Designing a nanobody against a ribosomal L7Ae family protein

The target is a ribosomal L7Ae/L30e/S12e/Gadd45 family protein from Lactobacillaceae.

Target sequence: MNNQKYLNLIGIAKRAGKVVTGEAIILNAIRKHHVALLIIASDTGQATTKKFIDKAGSYNVTYHHLITRQQLSDAIGAPRTMIGITDRGFAKKLTEIKNN

Starting nanobody, numbered sequentially along its chain: DVQLVESGGGSVQAGGSLRLSCAASGKFSSINAVGWFRQAPGKEREGVAAGLRGGPLRYYADSVKGRFTVSLDNAENTVYLQMNSLKPEDTALYYCAAALTMTGRVFSPSNYNYWGQGTQVTVSS

The predicted pose of the binder on its target:
Amino acid sequence: MNNQKYLNLIGIAKRAGKVVTGEAIILNAIRKHHVALLIIASDTGQATTKKFIDKAGSYNVTYHHLITRQQLSDAIGAPRTMIGITDRGFAKKLTEIKNN
Amino acid sequence: DVQLVESGGGSVQAGGSLRLSCAASGKFSSINAVGWFRQAPGKEREGVAAGLRGGPLRYYADSVKGRFTVSLDNAENTVYLQMNSLKPEDTALYYCAAALTMTGRVFSPSNYNYWGQGTQVTVSS
């Protein structure tokens, strides 16, 4: 997976304060329409993955499910299985990079 | 872009099995989800089975749960639908579909960017 540009932009978004982490925090942010893009690591447990994808679907939040936990954690600088991108500009650019 | 070509359709008697294949070409690595949809004459297109490309999570319509299995071969860029215990109600044109980005429910057809031409499945009683 040629994801280096994608992962670099996640790191930039984190440093810009546009990333929320933590399952409870992300779930609450989805319900409040504060998440523009949900990123779930591809090797996240099946029950957790379904819970968050179904919630994102219900709130019409875009999601990506392609990078591993290791890749996401390296980009964030801490162990993470999922993140919420709160900025629409970053979310749009991440989606453009992924689709290319 | 991604191109999808279905194969494996045909006629079988009730209780029989078929395996549909969907060969993908192009930038399949950008695909977030793959799905099988079907449309019977006079009915709306409905989701049958779907899978996320990066993990084991699969979704099935209640009417096919336990009978159909969707699988992905990322090395061959191929999506399969194994259909067992077929019923006349399964008769339809079956479409393979692929989504770059998912917004909304997994079985919403508007989430899918690429569609195959369809392959006919006919189940006689």

Every structure and every effect on binding described here comes from computation, not measurement.

What is the expected effect of L100D/M102L/T103W, all in the binder's CDR3? The candidate is expected to bind far less well. In the starting design, Leu100 contacts the target's Lys98 and Asn99, Met102 pairs its backbone with that of target Tyr63, and Thr103 hydrogen-bonds to target Thr62 while resting against Asn60. The candidate cannot be placed reliably on the target. Tryptophan may be too bulky to replace threonine here, but the three substitutions cannot be judged separately.

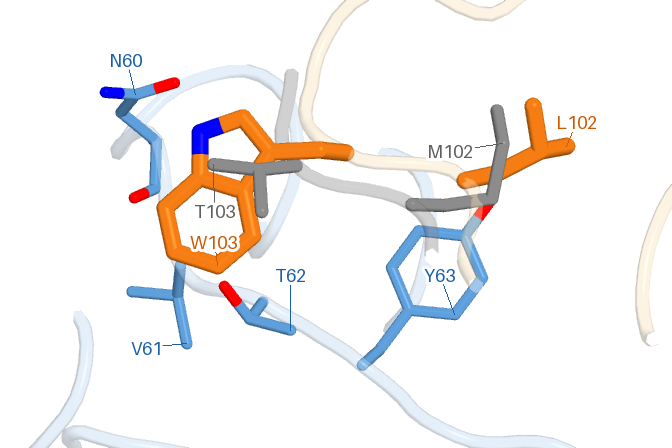
T103W and M102L, laid onto the earlier design's pose near target Asn60, Thr62 and Tyr63, with old side chains gray, new ones orange and target residues blue. The close-ups each come from a single predicted structure, whose polar contacts are dashed; the description keeps to bonds found in a majority of the models.

Is L52P, in CDR2, likely to keep, gain or lose binding? It is predicted to lose a great deal. The binder's Leu52 lies against the target's Ile53 and His65, and with proline no dependable binding position emerges. Proline has less reach and restricts the backbone, so it may both give up this packing and distort the loop.

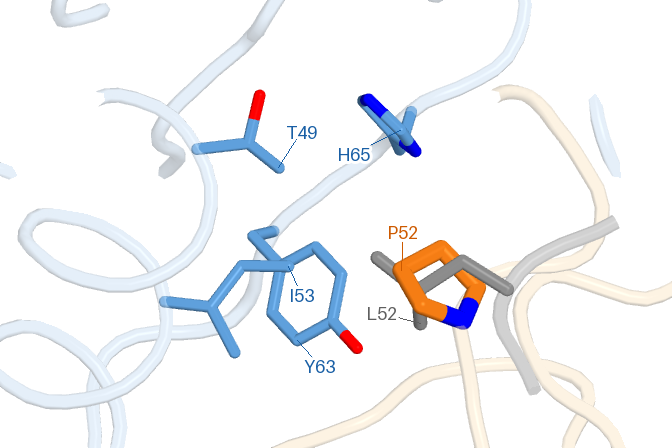
L52P with target Thr49, Ile53, Tyr63 and His65.

Does K27E/S29H/Y59F weaken or strengthen the binder's grip? It weakens the predicted grip, and leaves the binding position uncertain. In CDR1, Lys27 only grazes the target's Asn100 and Ser29 has no consistent contact, while Tyr59 in CDR2 hydrogen-bonds to target Asp54. Phenylalanine lacks the hydroxyl for that bond, making Y59F a plausible cause, though it is not tested alone.

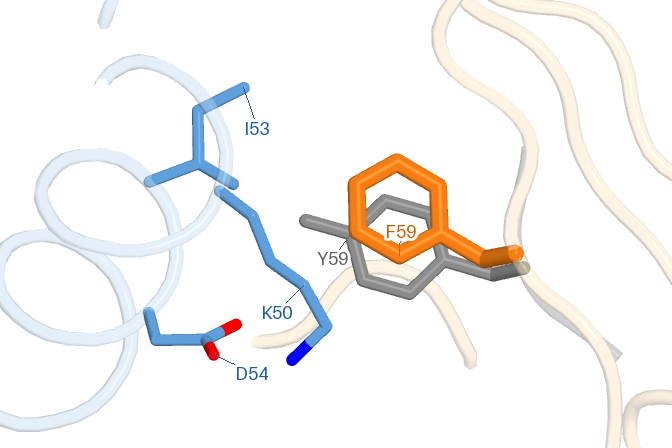
Y59F with target Lys50, Ile53 and Asp54.

Is M102G deleterious to binding? Yes, according to the prediction. The binder's Met102 holds target Tyr63 in two ways, through a backbone hydrogen bond and through side-chain packing. Glycine could in principle keep the bond, yet the candidate has no convincing placement. The side chain probably helps to hold this stretch of CDR3 where the backbones can pair.

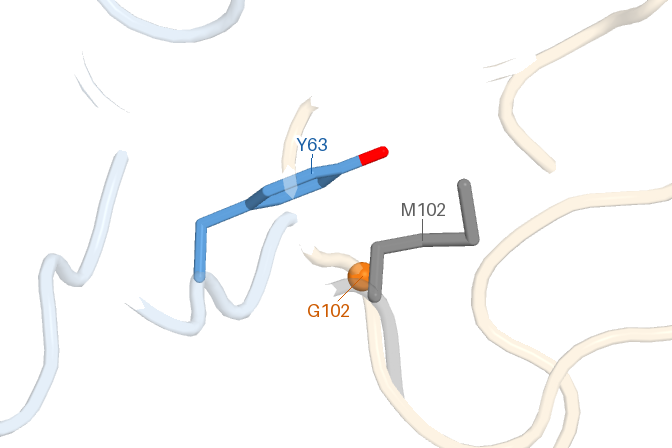
M102G with target Tyr63.

True or false: T101D binds less tightly than the working design, which is still the starting sequence. True, as modelled. The binder's Thr101 rests against target Thr62, whereas aspartate forms a salt bridge with target Lys98 and a hydrogen bond to Asn99. Meanwhile the binder's Asn32 loses its packing on Lys98 and its bond to the backbone of target His65. An attractive new charge pair may not repay what it disturbs nearby.

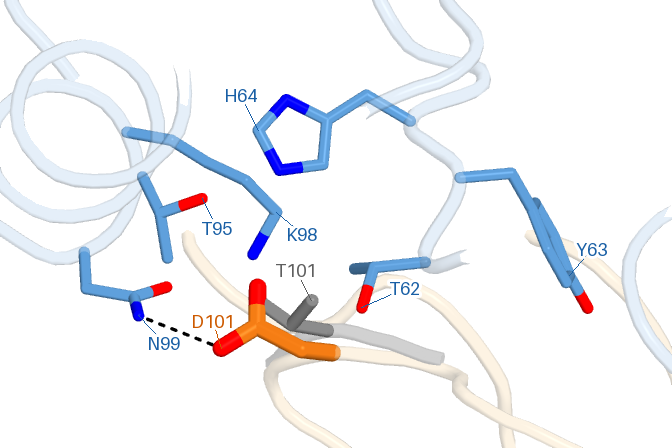
T101D with target Thr62, Lys98, Asn99 and their neighbours.

How is N32D, in CDR1, expected to affect binding? It is expected to enhance it. The binder's Asn32 hydrogen-bonds to the backbone of target Tyr63 and His65 and packs against Lys98. Aspartate gives up those bonds but keeps the packing and adds a salt bridge to the lysine. In CDR3, Thr101 gains a bond to target Asn99, although a few packing contacts elsewhere drop away. Position 32 seems better placed than 101 to offer Lys98 a negative charge, and N32D joins the working design.

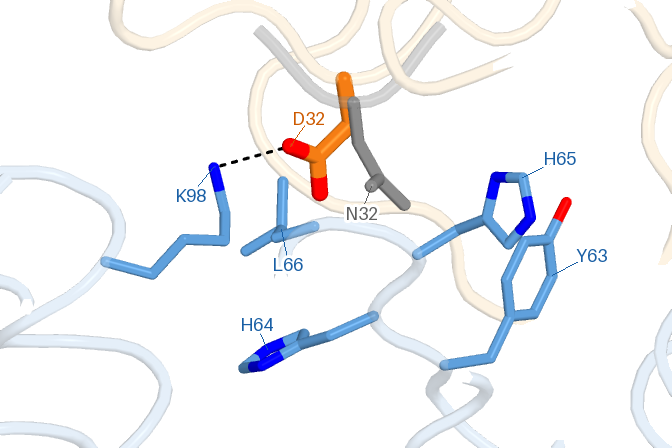
N32D with target Tyr63, His65 and Lys98.

Would L52R/Y59F/G104L keep, gain or lose binding? A large loss is predicted, with no trustworthy model of the complex. The binder's Leu52 now sits lightly against target Ile53, Tyr63 and His65, and Tyr59 contacts target Lys50 and Asp54. Gly104, in CDR3, skims target Gly57, Asn60, Val61 and Tyr63. The candidate puts a charge beside nonpolar groups, removes a hydroxyl and adds bulk close to the target, any of which could be responsible.

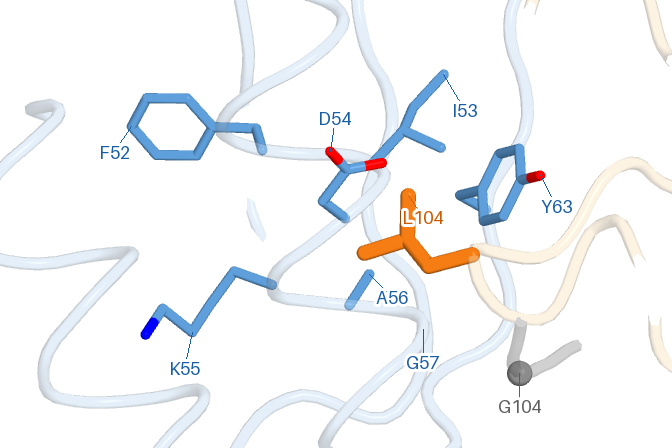
G104L, laid onto the earlier design's pose near target Ile53, Ala56, Gly57 and Tyr63.

Does R105Y strengthen the grip or weaken it? The computed grip weakens. Arg105, in the binder's CDR3, lies against target Gly57, which tyrosine only brushes. The binder's Gly104 gains a backbone hydrogen bond with target Val61, but that is evidently not enough. A flexible arginine may follow this helix surface better than a rigid ring does.

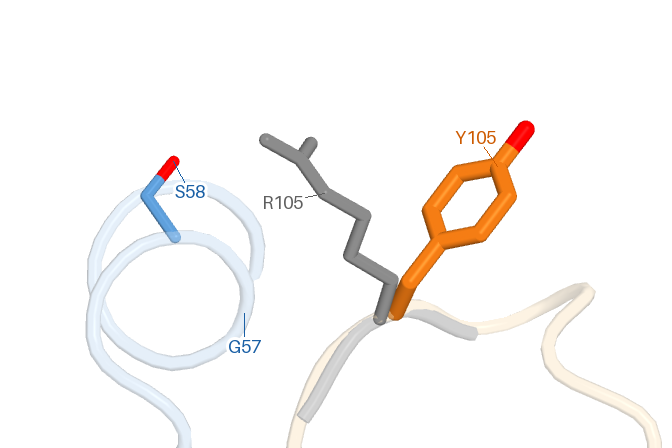
R105Y with target Gly57 and Ser58.

Is G54S, in CDR2, harmful to binding? No, it is predicted to be advantageous. The binder's Gly54 makes only glancing contact with target Ser42 and His65. Serine hydrogen-bonds to His65 through its own backbone, and the binder's Leu57 gains packing against target Gln46. Since the new bond does not use the hydroxyl, the benefit may come from steadying the loop in a useful shape. The working design now carries N32D/G54S.

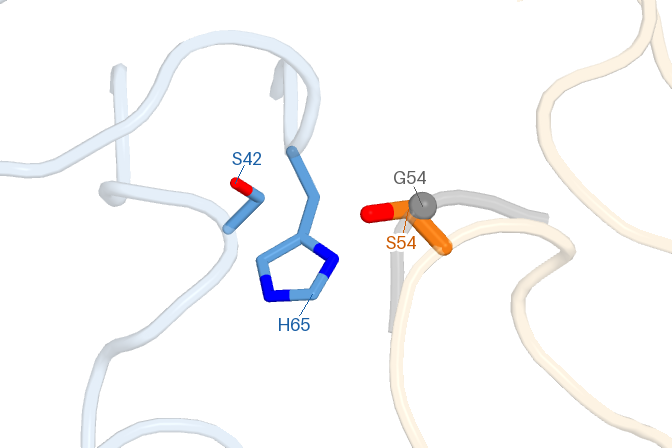
G54S with target Ser42 and His65.

True or false: V106H binds less tightly than the working design. True, and the predicted drop is large. Val106, in the binder's CDR3, has no lasting contact with the target, while histidine hydrogen-bonds to target Tyr63. Other contacts shift too: binder Arg105 gains a bond to the backbone of target Gly57, but Tyr59 loses its bond to target Asp54, and Asp32 and Thr101 lose packing on target Lys98 and Thr95, respectively. In this setting, the rearrangement appears to cost more than it brings.

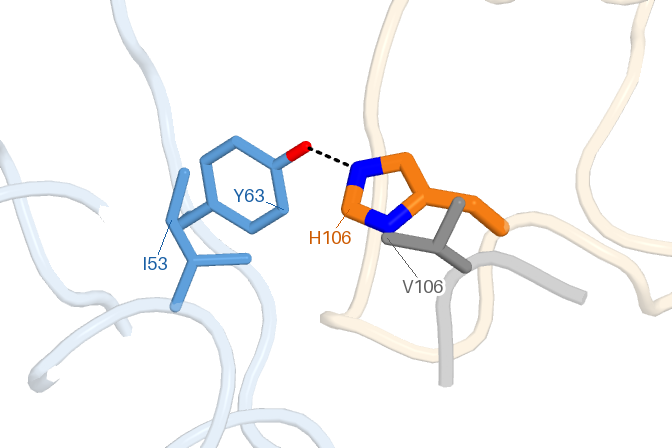
V106H with target Ile53 and Tyr63.

What should we expect of T101Q? It is expected to diminish binding sharply. The binder's Thr101 now packs against target Thr95 and hydrogen-bonds to Asn99. Glutamine keeps both interactions and adds packing on target Thr62, so the contacts do not explain the result. Together with T101D, it suggests that threonine's compact, branched shape suits this position.

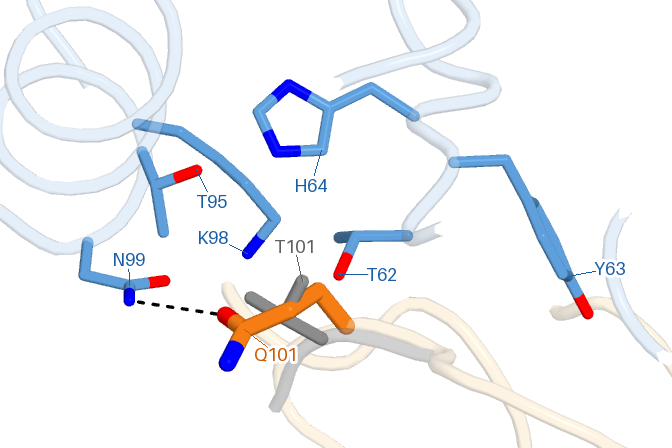
T101Q with target Thr62, Thr95 and Asn99.

Is P56G likely to keep, gain or lose binding? It is likely to keep it, with about the same predicted strength. Proline and glycine at this CDR2 position both make only marginal contact with target Gln46. The binder's Thr101 picks up a bond to target Lys98, without a clear benefit. The proline ring seems dispensable, but the working design stays as it is.

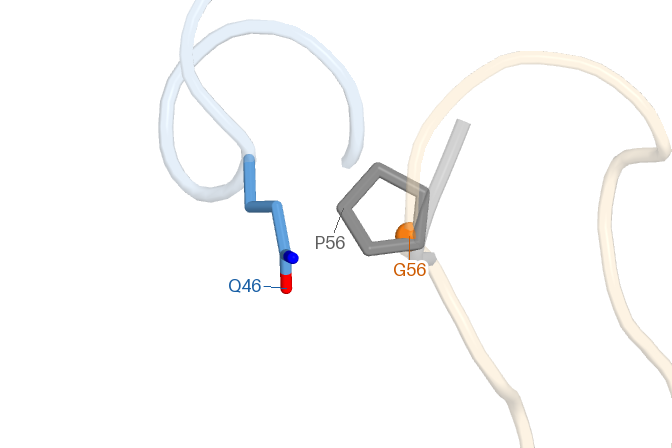
P56G with target Gln46.

Does P56G/A99S/V106H loosen or tighten the grip? It loosens the modelled grip greatly. The binder's Gly56 still grazes target Gln46, position 99 in CDR3 makes no steady contact as alanine or serine, and the new His106 brushes target Ile53, Asp54 and Tyr63. Binder Tyr59 again loses its bond to target Asp54, and Thr101 loses its bond to target Asn99. The resemblance to V106H alone points toward the histidine, though A99S may contribute.

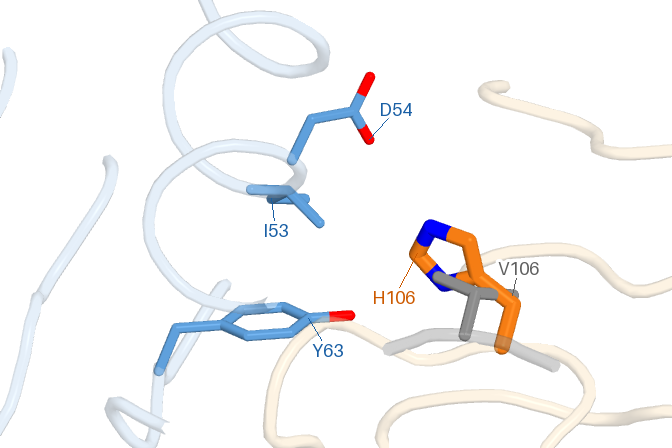
V106H with target Ile53, Asp54 and Tyr63.

Is A33F/P56G/V106H deleterious? No, the prediction is that it improves binding. Ala33, in the binder's CDR1, has no regular target contact, but phenylalanine reaches the target's Tyr63 and packs against it. Gly56 remains at the fringe, and His106 makes no consistent contact. Binder Asp32 loses packing on target Lys98 but bonds to the His65 backbone, while Leu100 and Thr101 gain contacts with target Asn99 and Lys98, respectively. The new aromatic packing is the likeliest explanation and may change how His106 is accommodated, but A33F is never tested alone. All three substitutions enter the working design, alongside N32D/G54S.

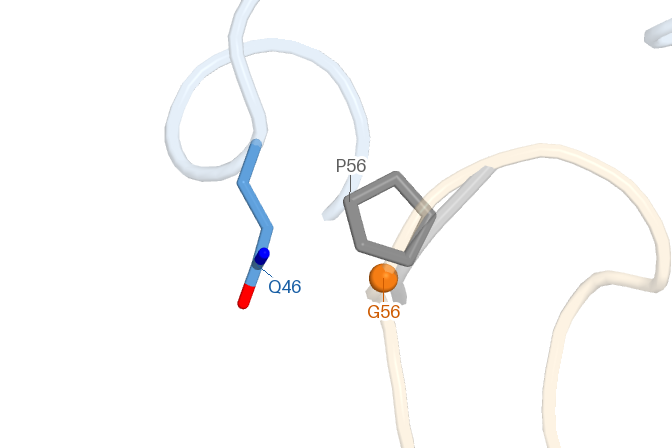
P56G with target Gln46.

True or false: L57P binds less tightly than the working design. True, by the prediction. Leu57, in the binder's CDR2, spans Gln46, Thr49 and Lys50 on a target helix, while proline reaches only the latter two. Binder Asp32 also loses its bond to the backbone of target His65, and Ser54 changes how it bonds to that residue. Leucine's greater reach and freer backbone probably seat the loop better.

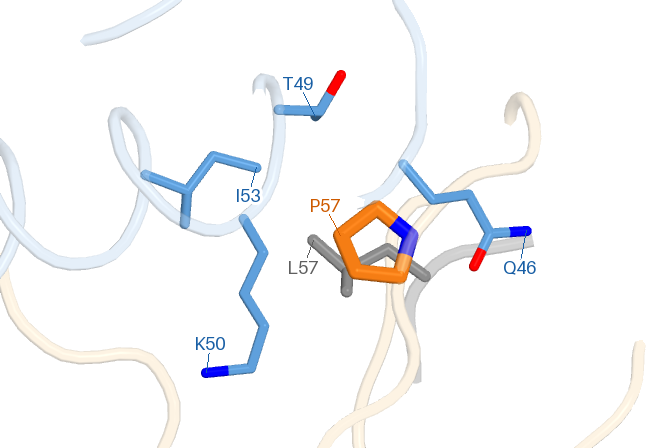
L57P with target Gln46, Thr49, Lys50 and Ile53.

What effect is G104A expected to have? It is expected to reduce binding severely, and no reliable placement is found. The binder's Gly104 passes close to target Ala56, Gly57, Asn60, Val61 and Tyr63, touching each only lightly. Alanine adds just a methyl group, so either there is no room for a side chain or the loop needs a backbone shape that glycine alone adopts easily. Light contact does not mean that a position is free to change.

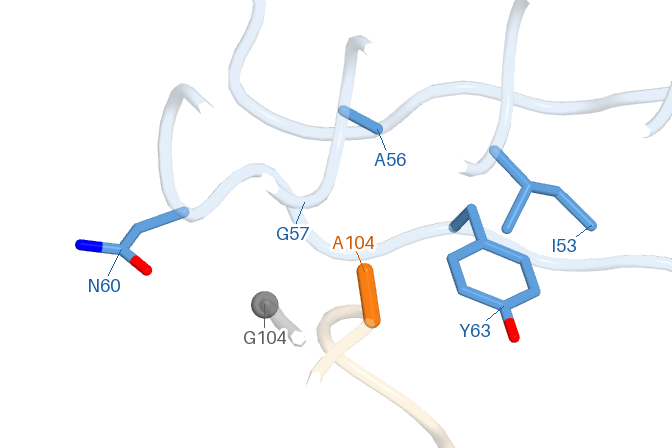
G104A with target Ile53, Ala56, Gly57, Asn60 and Tyr63.

Will S54T/L100R/G104L keep, gain or lose binding? It is predicted to lose heavily. The binder's Thr54 still bonds to target His65, now at that residue's backbone, and Arg100 keeps leucine's contacts with target Lys98 and Asn99. Leu104 retains only a faint contact with target Asn60. Binder Phe33 comes off target Tyr63, Asp32 loses its bond to His65, and Leu57 leaves Gln46. Given the G104A result, bulk at 104 is the leading suspect, although the other substitutions are not cleared.

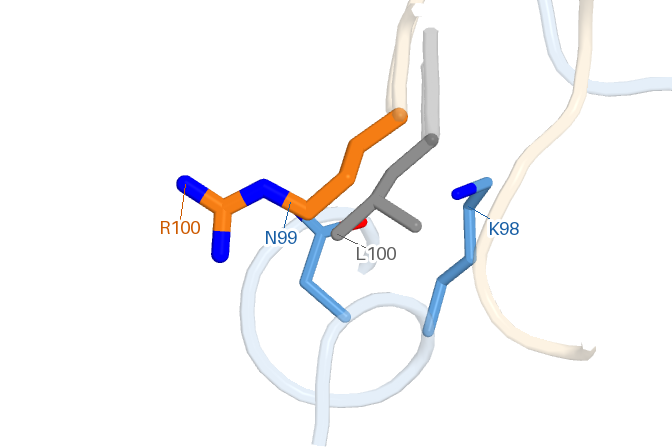
L100R with target Lys98 and Asn99.

Does L100S weaken or strengthen the grip? Neither, as the predicted grip is essentially unchanged. The binder's Ser100 keeps the backbone hydrogen bond to target Lys98 but lacks leucine's packing against Asn99. Bonds from binder Ser54 to target His65 and from Thr101 to Lys98 also disappear, at little apparent cost. Position 100 seems to contribute mainly through its backbone. The working design keeps its leucine.

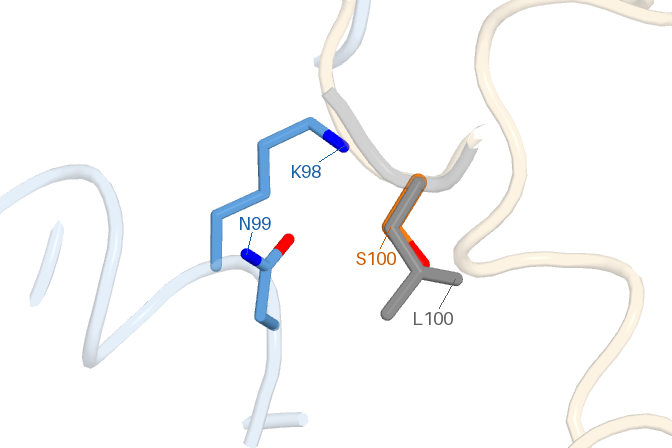
L100S with target Lys98 and Asn99.

The best design overall carries N32D/A33F/G54S/P56G/V106H. It is predicted to bind far better than the starting nanobody, and its interface is modelled with confidence.

Final sequence: DVQLVESGGGSVQAGGSLRLSCAASGKFSSIDFVGWFRQAPGKEREGVAAGLRSGGLRYYADSVKGRFTVSLDNAENTVYLQMNSLKPEDTALYYCAAALTMTGRHFSPSNYNYWGQGTQVTVSS

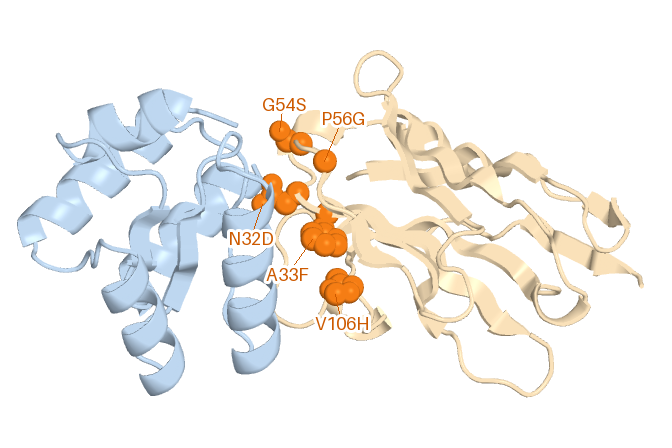
The whole final complex, with the target pale blue, the binder pale orange and the side chains that differ from the start as orange spheres.

The predictions favor a binder that grips the target's loop from Asn60 to His65 and the helical surfaces on either side. Along that loop, they favor Met102 pairing with and packing on target Tyr63, Thr103 bonding to target Thr62, and a small serine at 54 beside target His65. An aromatic ring at binder position 33 also appears to suit Tyr63, though it is tested only in combination.

At the target's Lys98 and Asn99, the favored arrangement is an acidic side chain at binder position 32, a compact threonine at 101, and backbone hydrogen bonds from positions 30 and 100. Along the target helix from Gln46 to Gly57, it is nonpolar leucines at binder positions 52 and 57 and a flexible arginine at 105. Tyr59 seems worth keeping for its bond to target Asp54. Positions 56 and 100 each tolerate a smaller residue.

The predictions argue against any side chain at binder position 104, proline at 52 or 57, glycine at 102, aspartate or glutamine at 101, and tyrosine at 105. Histidine at 106 is tolerated only in the candidates that also carry Phe33. An added hydrogen bond or salt bridge is not enough to improve predicted binding, and each has to be weighed against the contacts it displaces.